# Mutations in a nanobody designed against an Hsp20/alpha crystallin family protein

The starting design was a 118-residue nanobody modelled against an Hsp20/alpha crystallin family protein, possibly a single domain of it, from unclassified Halobacteriales.

Target sequence: MTDGGAEAVDVHEYDDEIRVVADVPGTSRDRIDVRCDGRAVAIRADRDGPPFVARVDLPAYVDDGSGELQFNNGVLEVTFDRDTDPANIGFH

Starting nanobody: EVQLQASGGGLVQPGGSLRLSCAASGIIVGGYIMSWYRQAPGKQREVVATITKRGSTTYQDSVEGRFTISRDMAKNTVYLQMNSLKPEDTAVYFCNAFSFESDRGEYWGQGTQVTVSS

Backbone model:
């Protein structure tokens, strides 16, 4: 039995950025809500049919204010800068 | 019990200003991603402004340059300063607190009505 609110999200890691990609047909950019705390991303969008809901942990810390959203032909891409600040990379 | 108490709405002429306040209890605003949403009659709720845990801010394109989200950690309050108001800003405005931690979740305040009437 599948949770009707969970959707697949692809995460791509590059040297200086992390890119989150999701297929979210039936919505518009203004209806997409992306939240980031530096280590995780939550995406919610209202659309025709079930709402899109996803949460994903990132493979590296990012600058949570750096997200750039692109939405084209039902594909959401959010690009974040990797955060190399020592205070944010897991010192104990 | 968590409460987000939104206030500061009202009737204002186009070009006017309002400041919304969201006083929080039961949580510390600095530990949450805090947002303002709005919903106009017959429309879906939309995010207007967000302030992250580290204090970074983001805005919906239609309000950027006119609205400012901020917070006062000592007063445990989040604000939305709304300048150069337009009739299309008419909506009920809601405060939201969100955390990725599984036992903290998401909280909504009651709405405050903003009406921009020419």
């Amino acid at each position: 039995m599948t949770d009707g609110g969970a959707e697949a999200v692809d995460v791509h890691e590059y040297d200086d950025e992390i890119r989150v990609v999701a297929d979210v047909p039936g919505t518009s950019r203004d209806r997409i809500d992306v939240r980031c705390d530096g280590r995780a991303v939550a995406i919610r969008a209202d659309r025709d049919g079930p709402p899109f809901v996803a949460r994903v942990d990132l493979p590296a810390y990012v600058d949570d204010g750096s997200g750039e959203l692109q939405f084209n032909n039902g594909v959401l891409e959010v690009t974040f800068d990797r955060d190399t600040d020592p205070a944010n990379i897991g010192f104990h | 019990e968590v409460q987000l108490q939104a206030s500061g709405g009202g009737l204002v002429q186009p070009g006017g200003s309002l400041r919304l306040s969201c006083a929080a209890s039961g949580i510390i605003v600095g530990g949450y991603i805090m947002s303002w949403y709005r919903q106009a009659p017959g429309k879906q709720r939309e995010v207007v402004a967000t302030i992250t845990k580290r204090g970074s801010t983001t805005y919906q394109d239609s309000v950027e340059g006119r609205f400012t989200i901020s917070r006062d950690m000592a007063k445990n309050t989040v604000y939305l300063q709304m300048n150069s108001l337009k009739p299309e800003d008419t909506a009920v405005y809601f405060c939201n607190a969100f955390s990725f931690e599984s036992d903290r979740g998401e909280y909504w305040g009651q709405g405050t009505q903003v009406t921009v009437s020419s």

All structures and binding outcomes described here were computed, and none was measured. Numbering is sequential along each chain, not by an antibody scheme.

The nanobody lay across a charged strand surface. In CDR3, F98 and F100 packed on target R35 and its neighbours, N96 hydrogen-bonded to that arginine, and E106 formed salt bridges with target R35 and R44. CDR1 residue I33 rested on target R35, C36 and D37, while T52 and R54 in CDR2 met target D64. Framework residues Y37, Q44 and V47 covered the region around target R31 and D33.

Each step was compared with the incumbent, the best design up to that point. All mutations were in the nanobody.

## Step 1: T52L and R54A

With T52L and R54A, predicted binding was much weaker. T52 had hydrogen-bonded to target D64, and R54 had paired with target D83 and hydrogen-bonded to target N88. Leucine and alanine side chains can do neither, which may explain why no reliable pose emerged. The starting design remained the incumbent.

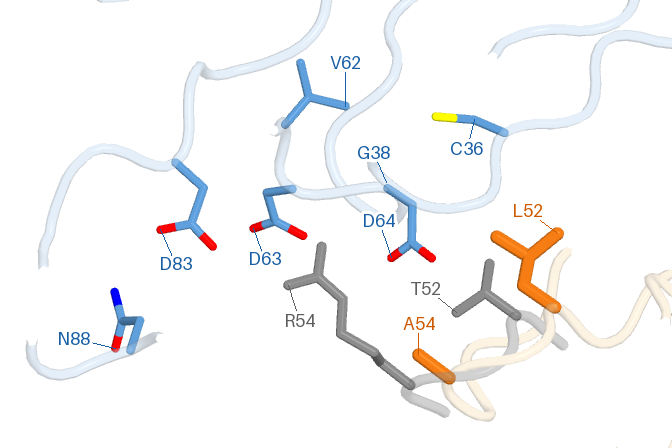
T52L and R54A near target D64, D83 and N88, with old side chains gray, new ones orange and target residues blue. These views use one predicted model apiece and draw its polar contacts as dashes; the discussion ignores those that don't recur across predictions.

## Step 2: T52M and E106Y

T52M and E106Y together were predicted to strengthen binding. M52 packed on target D64 without threonine's hydrogen bond, and Y106 packed on target R35 and R44 in place of the salt bridges. Aromatic rings can lie favorably against arginines, a plausible benefit here. Nanobody S35 and the I33 backbone also gained hydrogen bonds to target R35, although R54 lost its salt bridge to target D83. Both mutations were carried forward.

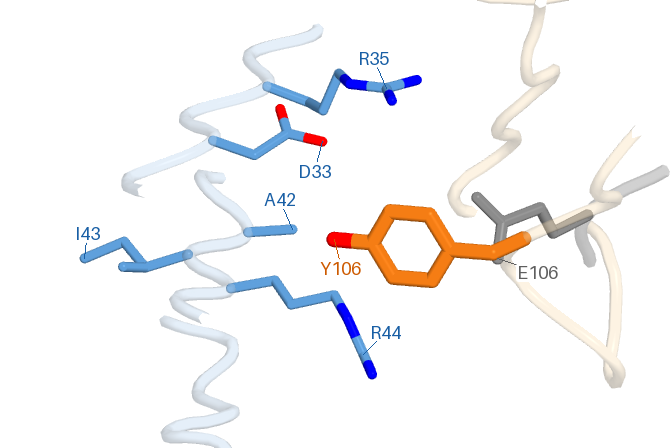
E106Y beside target R35 and R44.

## Step 3: S35I and Y106R

Predicted affinity was far lower with S35I and Y106R, and the pose became uncertain. Isoleucine removed the CDR1 hydroxyl that bonded to target R35, while arginine brought positive charge to a site facing target R35 and R44. Either could have been responsible, and neither was kept.

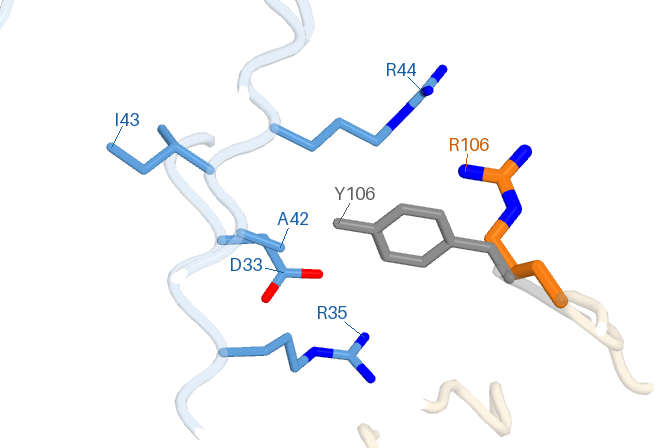
Y106R, overlaid on the incumbent's pose, near target R35 and R44.

## Step 4: T50I and Y106F

The pair T50I and Y106F was predicted to diminish binding sharply and was discarded. F106 still packed on target R35 and R44, and I50 in CDR2 only grazed target D33 and V34, where threonine had made no lasting contact. These contacts did not explain the loss.

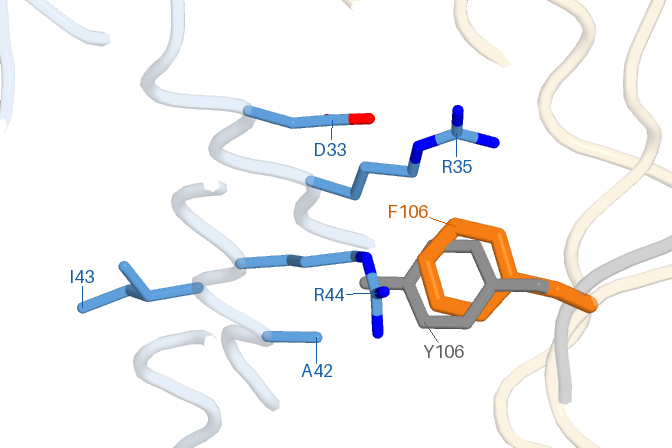
Y106F next to target R35 and R44.

## Step 5: S35A and Y106E

S35A with Y106E gave much weaker predicted binding. The restored glutamate paired with target R44 alone, and A35 could not hydrogen-bond to target R35. The I33 backbone also lost its bond to that arginine, and V47 lost its backbone bond to target D30. Contacts regained by Y37, Q44 and R54 apparently did not compensate, and the incumbent stood.

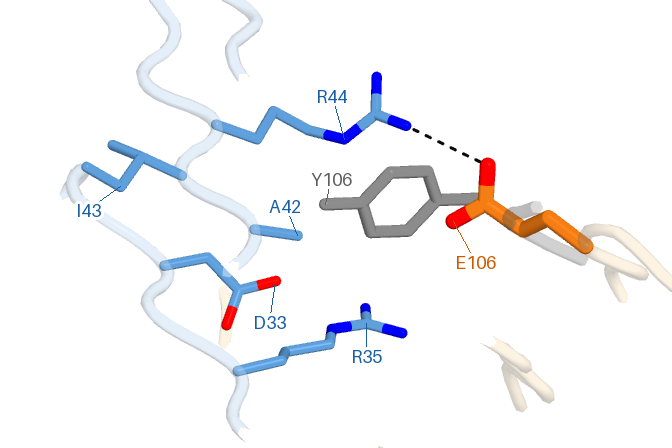
Y106E with target R35 and R44.

## Step 6: N96S and F100H

Introducing N96S and F100H was predicted to weaken binding greatly, leaving no dependable pose. Serine may have been too short to reproduce the N96 hydrogen bond to target R35. Histidine is more polar than F100, which had covered a patch including target C36, A40, V41 and A42. Both were dropped.

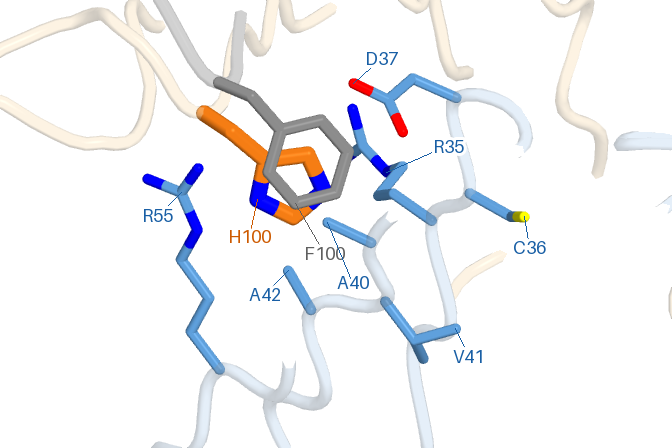
F100H, placed on the incumbent's pose, near target C36, A40, V41 and A42.

## Step 7: S35Q and F100E

For S35Q and F100E, predicted affinity was much lower, and the pair was set aside. The model could not settle on a pose. Glutamine may have crowded the site where serine bonded to target R35, and glutamate put a charge against a largely nonpolar patch, close to acidic target D37.

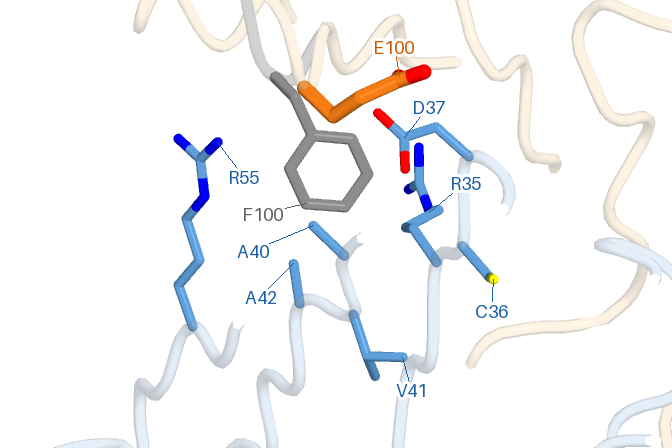
F100E, superimposed on the incumbent's pose, beside target D37, A40 and A42.

## Step 8: S35D, F100Y and Y106A

Combining S35D, F100Y and Y106A made predicted binding far weaker, with no trustworthy pose. Aspartate might have paired with target R35, but alanine removed the ring lying on target R35 and R44, and tyrosine added a hydroxyl at the nonpolar patch. Their effects could not be separated, and none was retained.

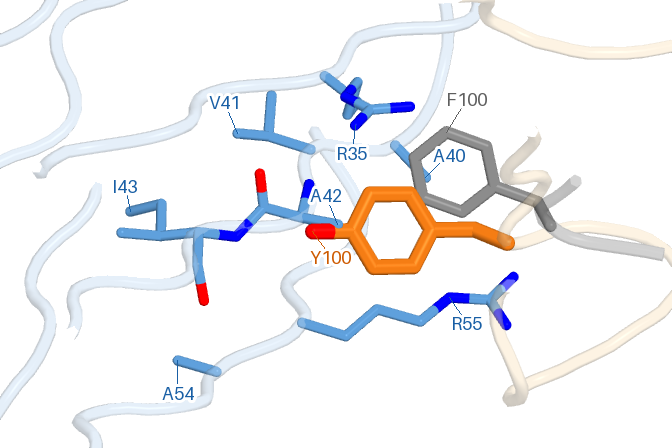
F100Y, laid onto the incumbent's pose, near target A40, A42 and R55.

## Step 9: M52T and Y106D

M52T and Y106D were predicted to diminish binding markedly and were not adopted. The pose was unreliable. Threonine replaced the methionine resting on target D64, while aspartate, though opposite in charge to target R35 and R44, may have been too short to replace tyrosine's packing.

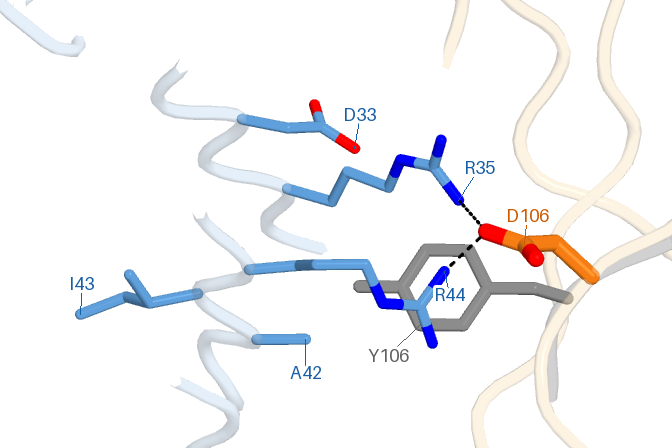
Y106D near target R35 and R44.

## Step 10: R54H and N96P

Predicted binding was far weaker after R54H and N96P, and no convincing pose remained. In the incumbent, R54 formed a salt bridge with target D64, which a mostly neutral histidine would be unlikely to keep. Proline removed the amide that bonded to target R35 and could have distorted the base of CDR3. The incumbent was unchanged.

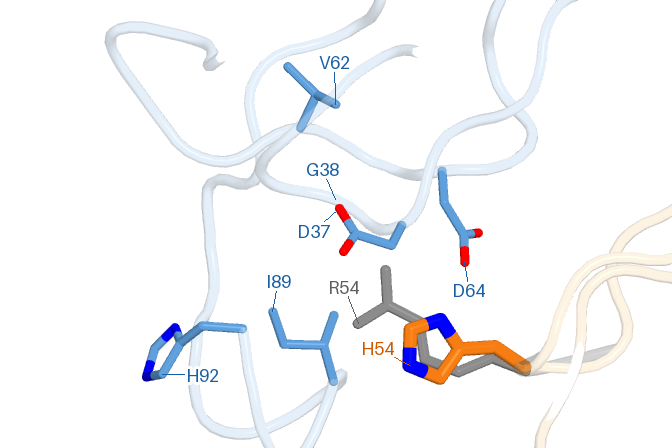
R54H, overlaid on the incumbent's pose, near target D37 and D64.

## Step 11: I33L, R54F and N96T

The combination of I33L, R54F and N96T had much lower predicted affinity and was discarded. Leucine reshaped a side chain packed on target R35, threonine shortened a hydrogen-bonding partner of that arginine, and phenylalanine removed the charge facing target D64. Without a firm pose, the contribution of each was unclear.

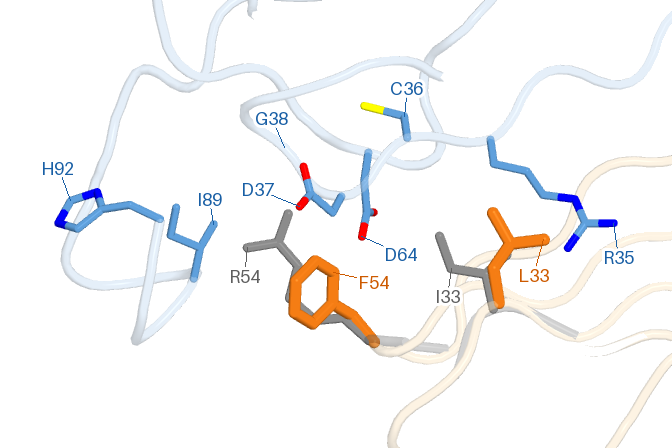
I33L and R54F, placed on the incumbent's pose, with target R35 and D64.

## Step 12: R54S and A97H

R54S and A97H were predicted to weaken binding substantially, and the nanobody's placement became doubtful. Serine gave up the salt bridge to target D64. A97 had only brushed target R35, so a bulky histidine may instead have disturbed CDR3 between the contact residues N96 and F98. Neither mutation was carried forward.

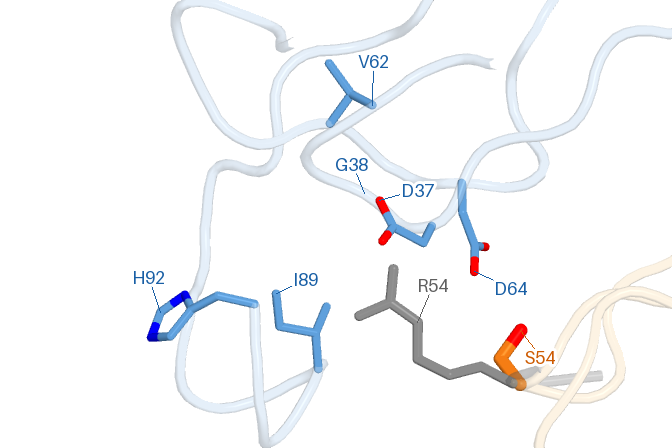
R54S, superimposed on the incumbent's pose, near target D64.

## Step 13: M52Y, N96D and F100E

With M52Y, N96D and F100E, predicted affinity was far lower, so the incumbent stayed. No secure pose was found. Tyrosine added bulk beside target D64, and aspartate offered a countercharge to target R35. Any benefit may have been outweighed by again placing glutamate on the patch around target A40 and A42.

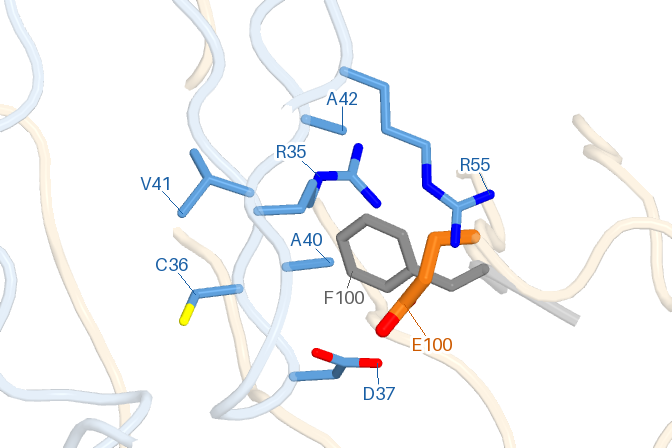
F100E, laid onto the incumbent's pose, with target C36, D37, A40 and A42.

## Step 14: S56M, N96G and Y106W

S56M, N96G and Y106W yielded much weaker predicted binding and an uncertain pose. Methionine could not reproduce the hydrogen bonds from S56 in CDR2 to target D64 and the G65 backbone. Glycine removed a side-chain partner of target R35, and tryptophan enlarged the ring facing target R35 and R44. All were dropped.

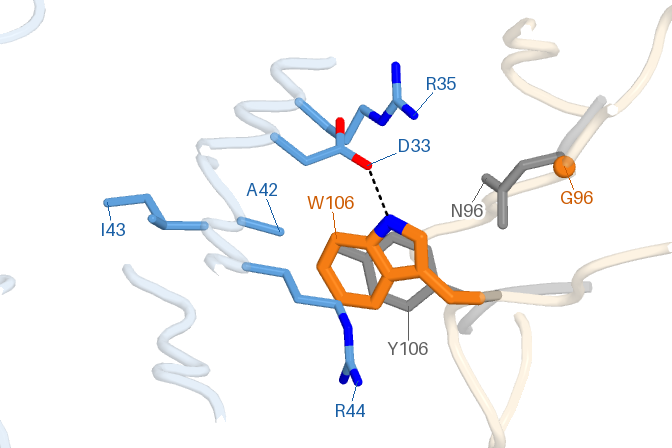
N96G and Y106W near target R35 and R44.

## Step 15: V29S and K53R

V29S and K53R were predicted to boost binding, and the variant became the incumbent. Position 29 in CDR1 made no persistent target contact before or after, and R53 in CDR2 merely skimmed target D64, as lysine had. Packing on target R55 passed from F100 to F98. The contacts offered no clear explanation for the gain.

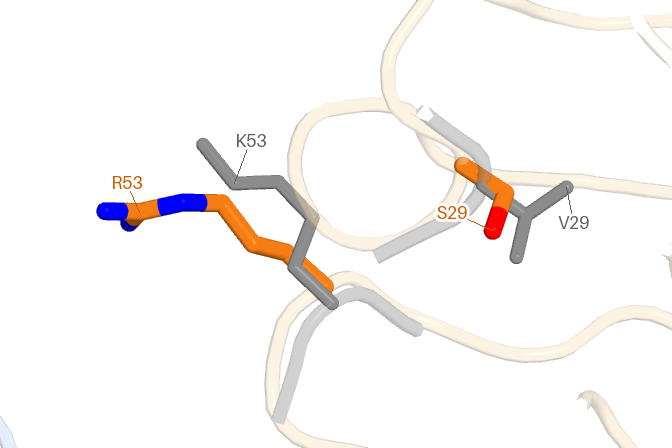
V29S and K53R, with no target residue close enough to be drawn.

## Step 16: M34N, R54G and R104F

Together, M34N, R54G and R104F were predicted to diminish binding severely and were not kept. The nanobody adopted a different pose, with N34 on target R44 and F104 on target A42, V53 and R55, whereas both original residues had made only slight contact. Glycine lost the salt bridge that R54 made with target D83 in this incumbent. The new packing presumably did not make up for the displaced interface.

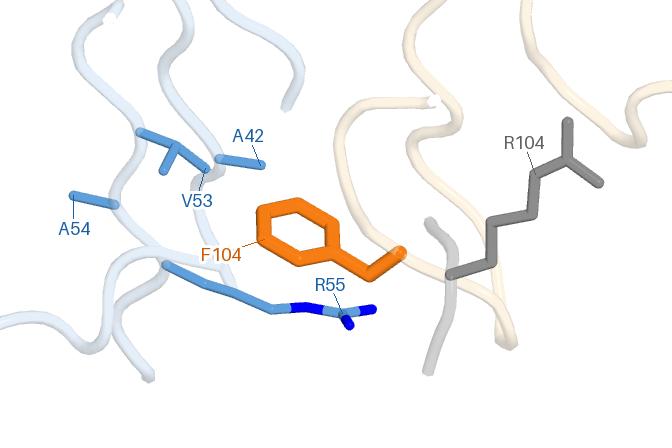
R104F beside target A42, V53 and R55.

## Step 17: R54S, S99M and D103E

Predicted binding was stronger with R54S, S99M and D103E, and all three were carried forward. S54 hydrogen-bonded to target D64, replacing the salt bridge to target D83. M99, like serine, scarcely reached target R55, but the E103 backbone now bonded to it. The N96 backbone also gained a bond to target R35. Since R54S had appeared in step 12, the loss there may have reflected A97H or the different background.

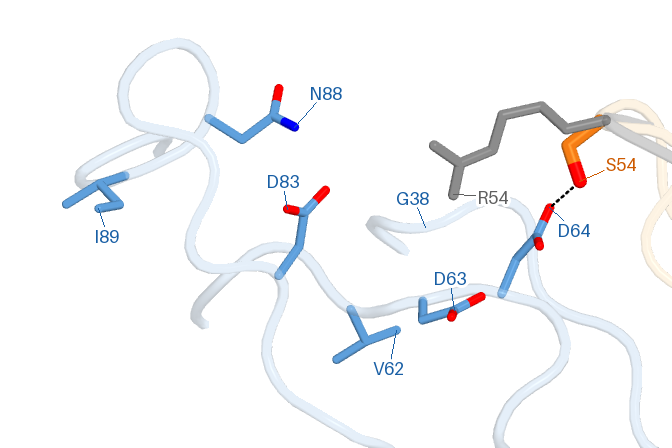
R54S with target D64, D83 and N88.

## Step 18: S35A and A97E

S35A with A97E had far lower predicted affinity and no credible pose. Alanine again removed a hydrogen bond to target R35, and glutamate introduced bulk and charge where A97 had hardly met that arginine, possibly disrupting CDR3. The incumbent was retained.

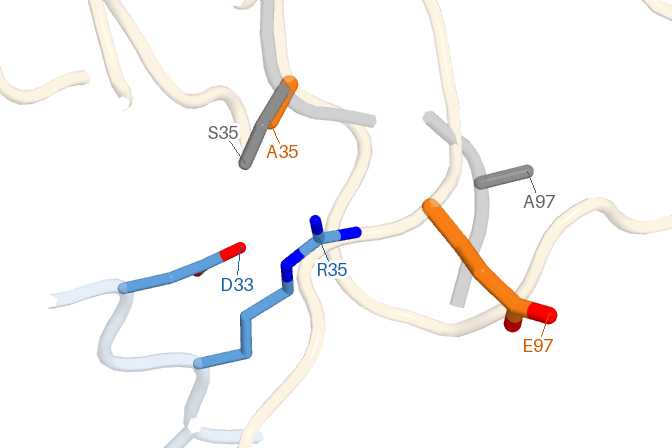
S35A and A97E, overlaid on the incumbent's pose, near target D33 and R35.

## The final design

The best design came from step 17 and carried V29S, T52M, K53R, R54S, S99M, D103E and E106Y. Its predicted binding was much stronger than that of the starting design, and its interface was modelled with confidence.

Final nanobody: EVQLQASGGGLVQPGGSLRLSCAASGIISGGYIMSWYRQAPGKQREVVATIMRSGSTTYQDSVEGRFTISRDMAKNTVYLQMNSLKPEDTAVYFCNAFMFESERGYYWGQGTQVTVSS

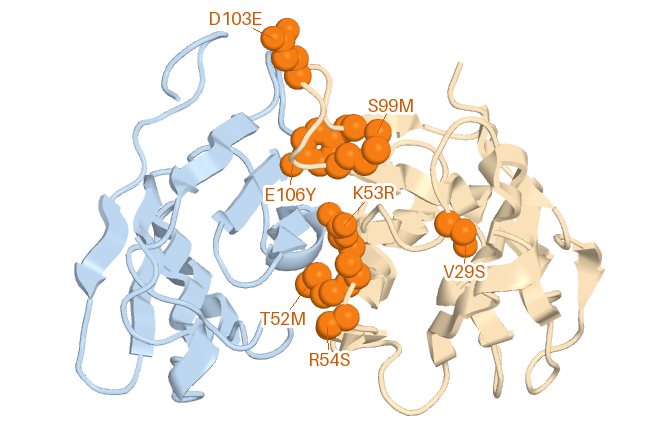
The final complex, with the target pale blue, the nanobody pale orange and side chains that differ from the start as orange spheres.

## What the predictions favor against this target

The predictions favored surrounding target R35, with hydrogen bonds from nanobody S35, N96 and the I33 backbone, and packing from I33, M52, F98 and Y106. Tyrosine at 106 covered both target R35 and R44, while phenylalanine at 100 suited the patch around target C36, A40, V41 and A42.

At target D64, the favored arrangement combined methionine at 52 with small hydroxyl side chains at 54 and 56, so arginine at 54 was dispensable. The CDR3 backbone at 100, 102 and 103 bonded to target R55. In the framework, Y37 and V47 engaged target D33, and D61 paired with target R29.

The predictions argued against replacing nanobody S35, N96 or F100, exchanging Y106 even for an acidic residue or another aromatic, or enlarging A97. Because mutations were always tested in combination, these preferences are inferences from recurring patterns, and no single substitution was isolated.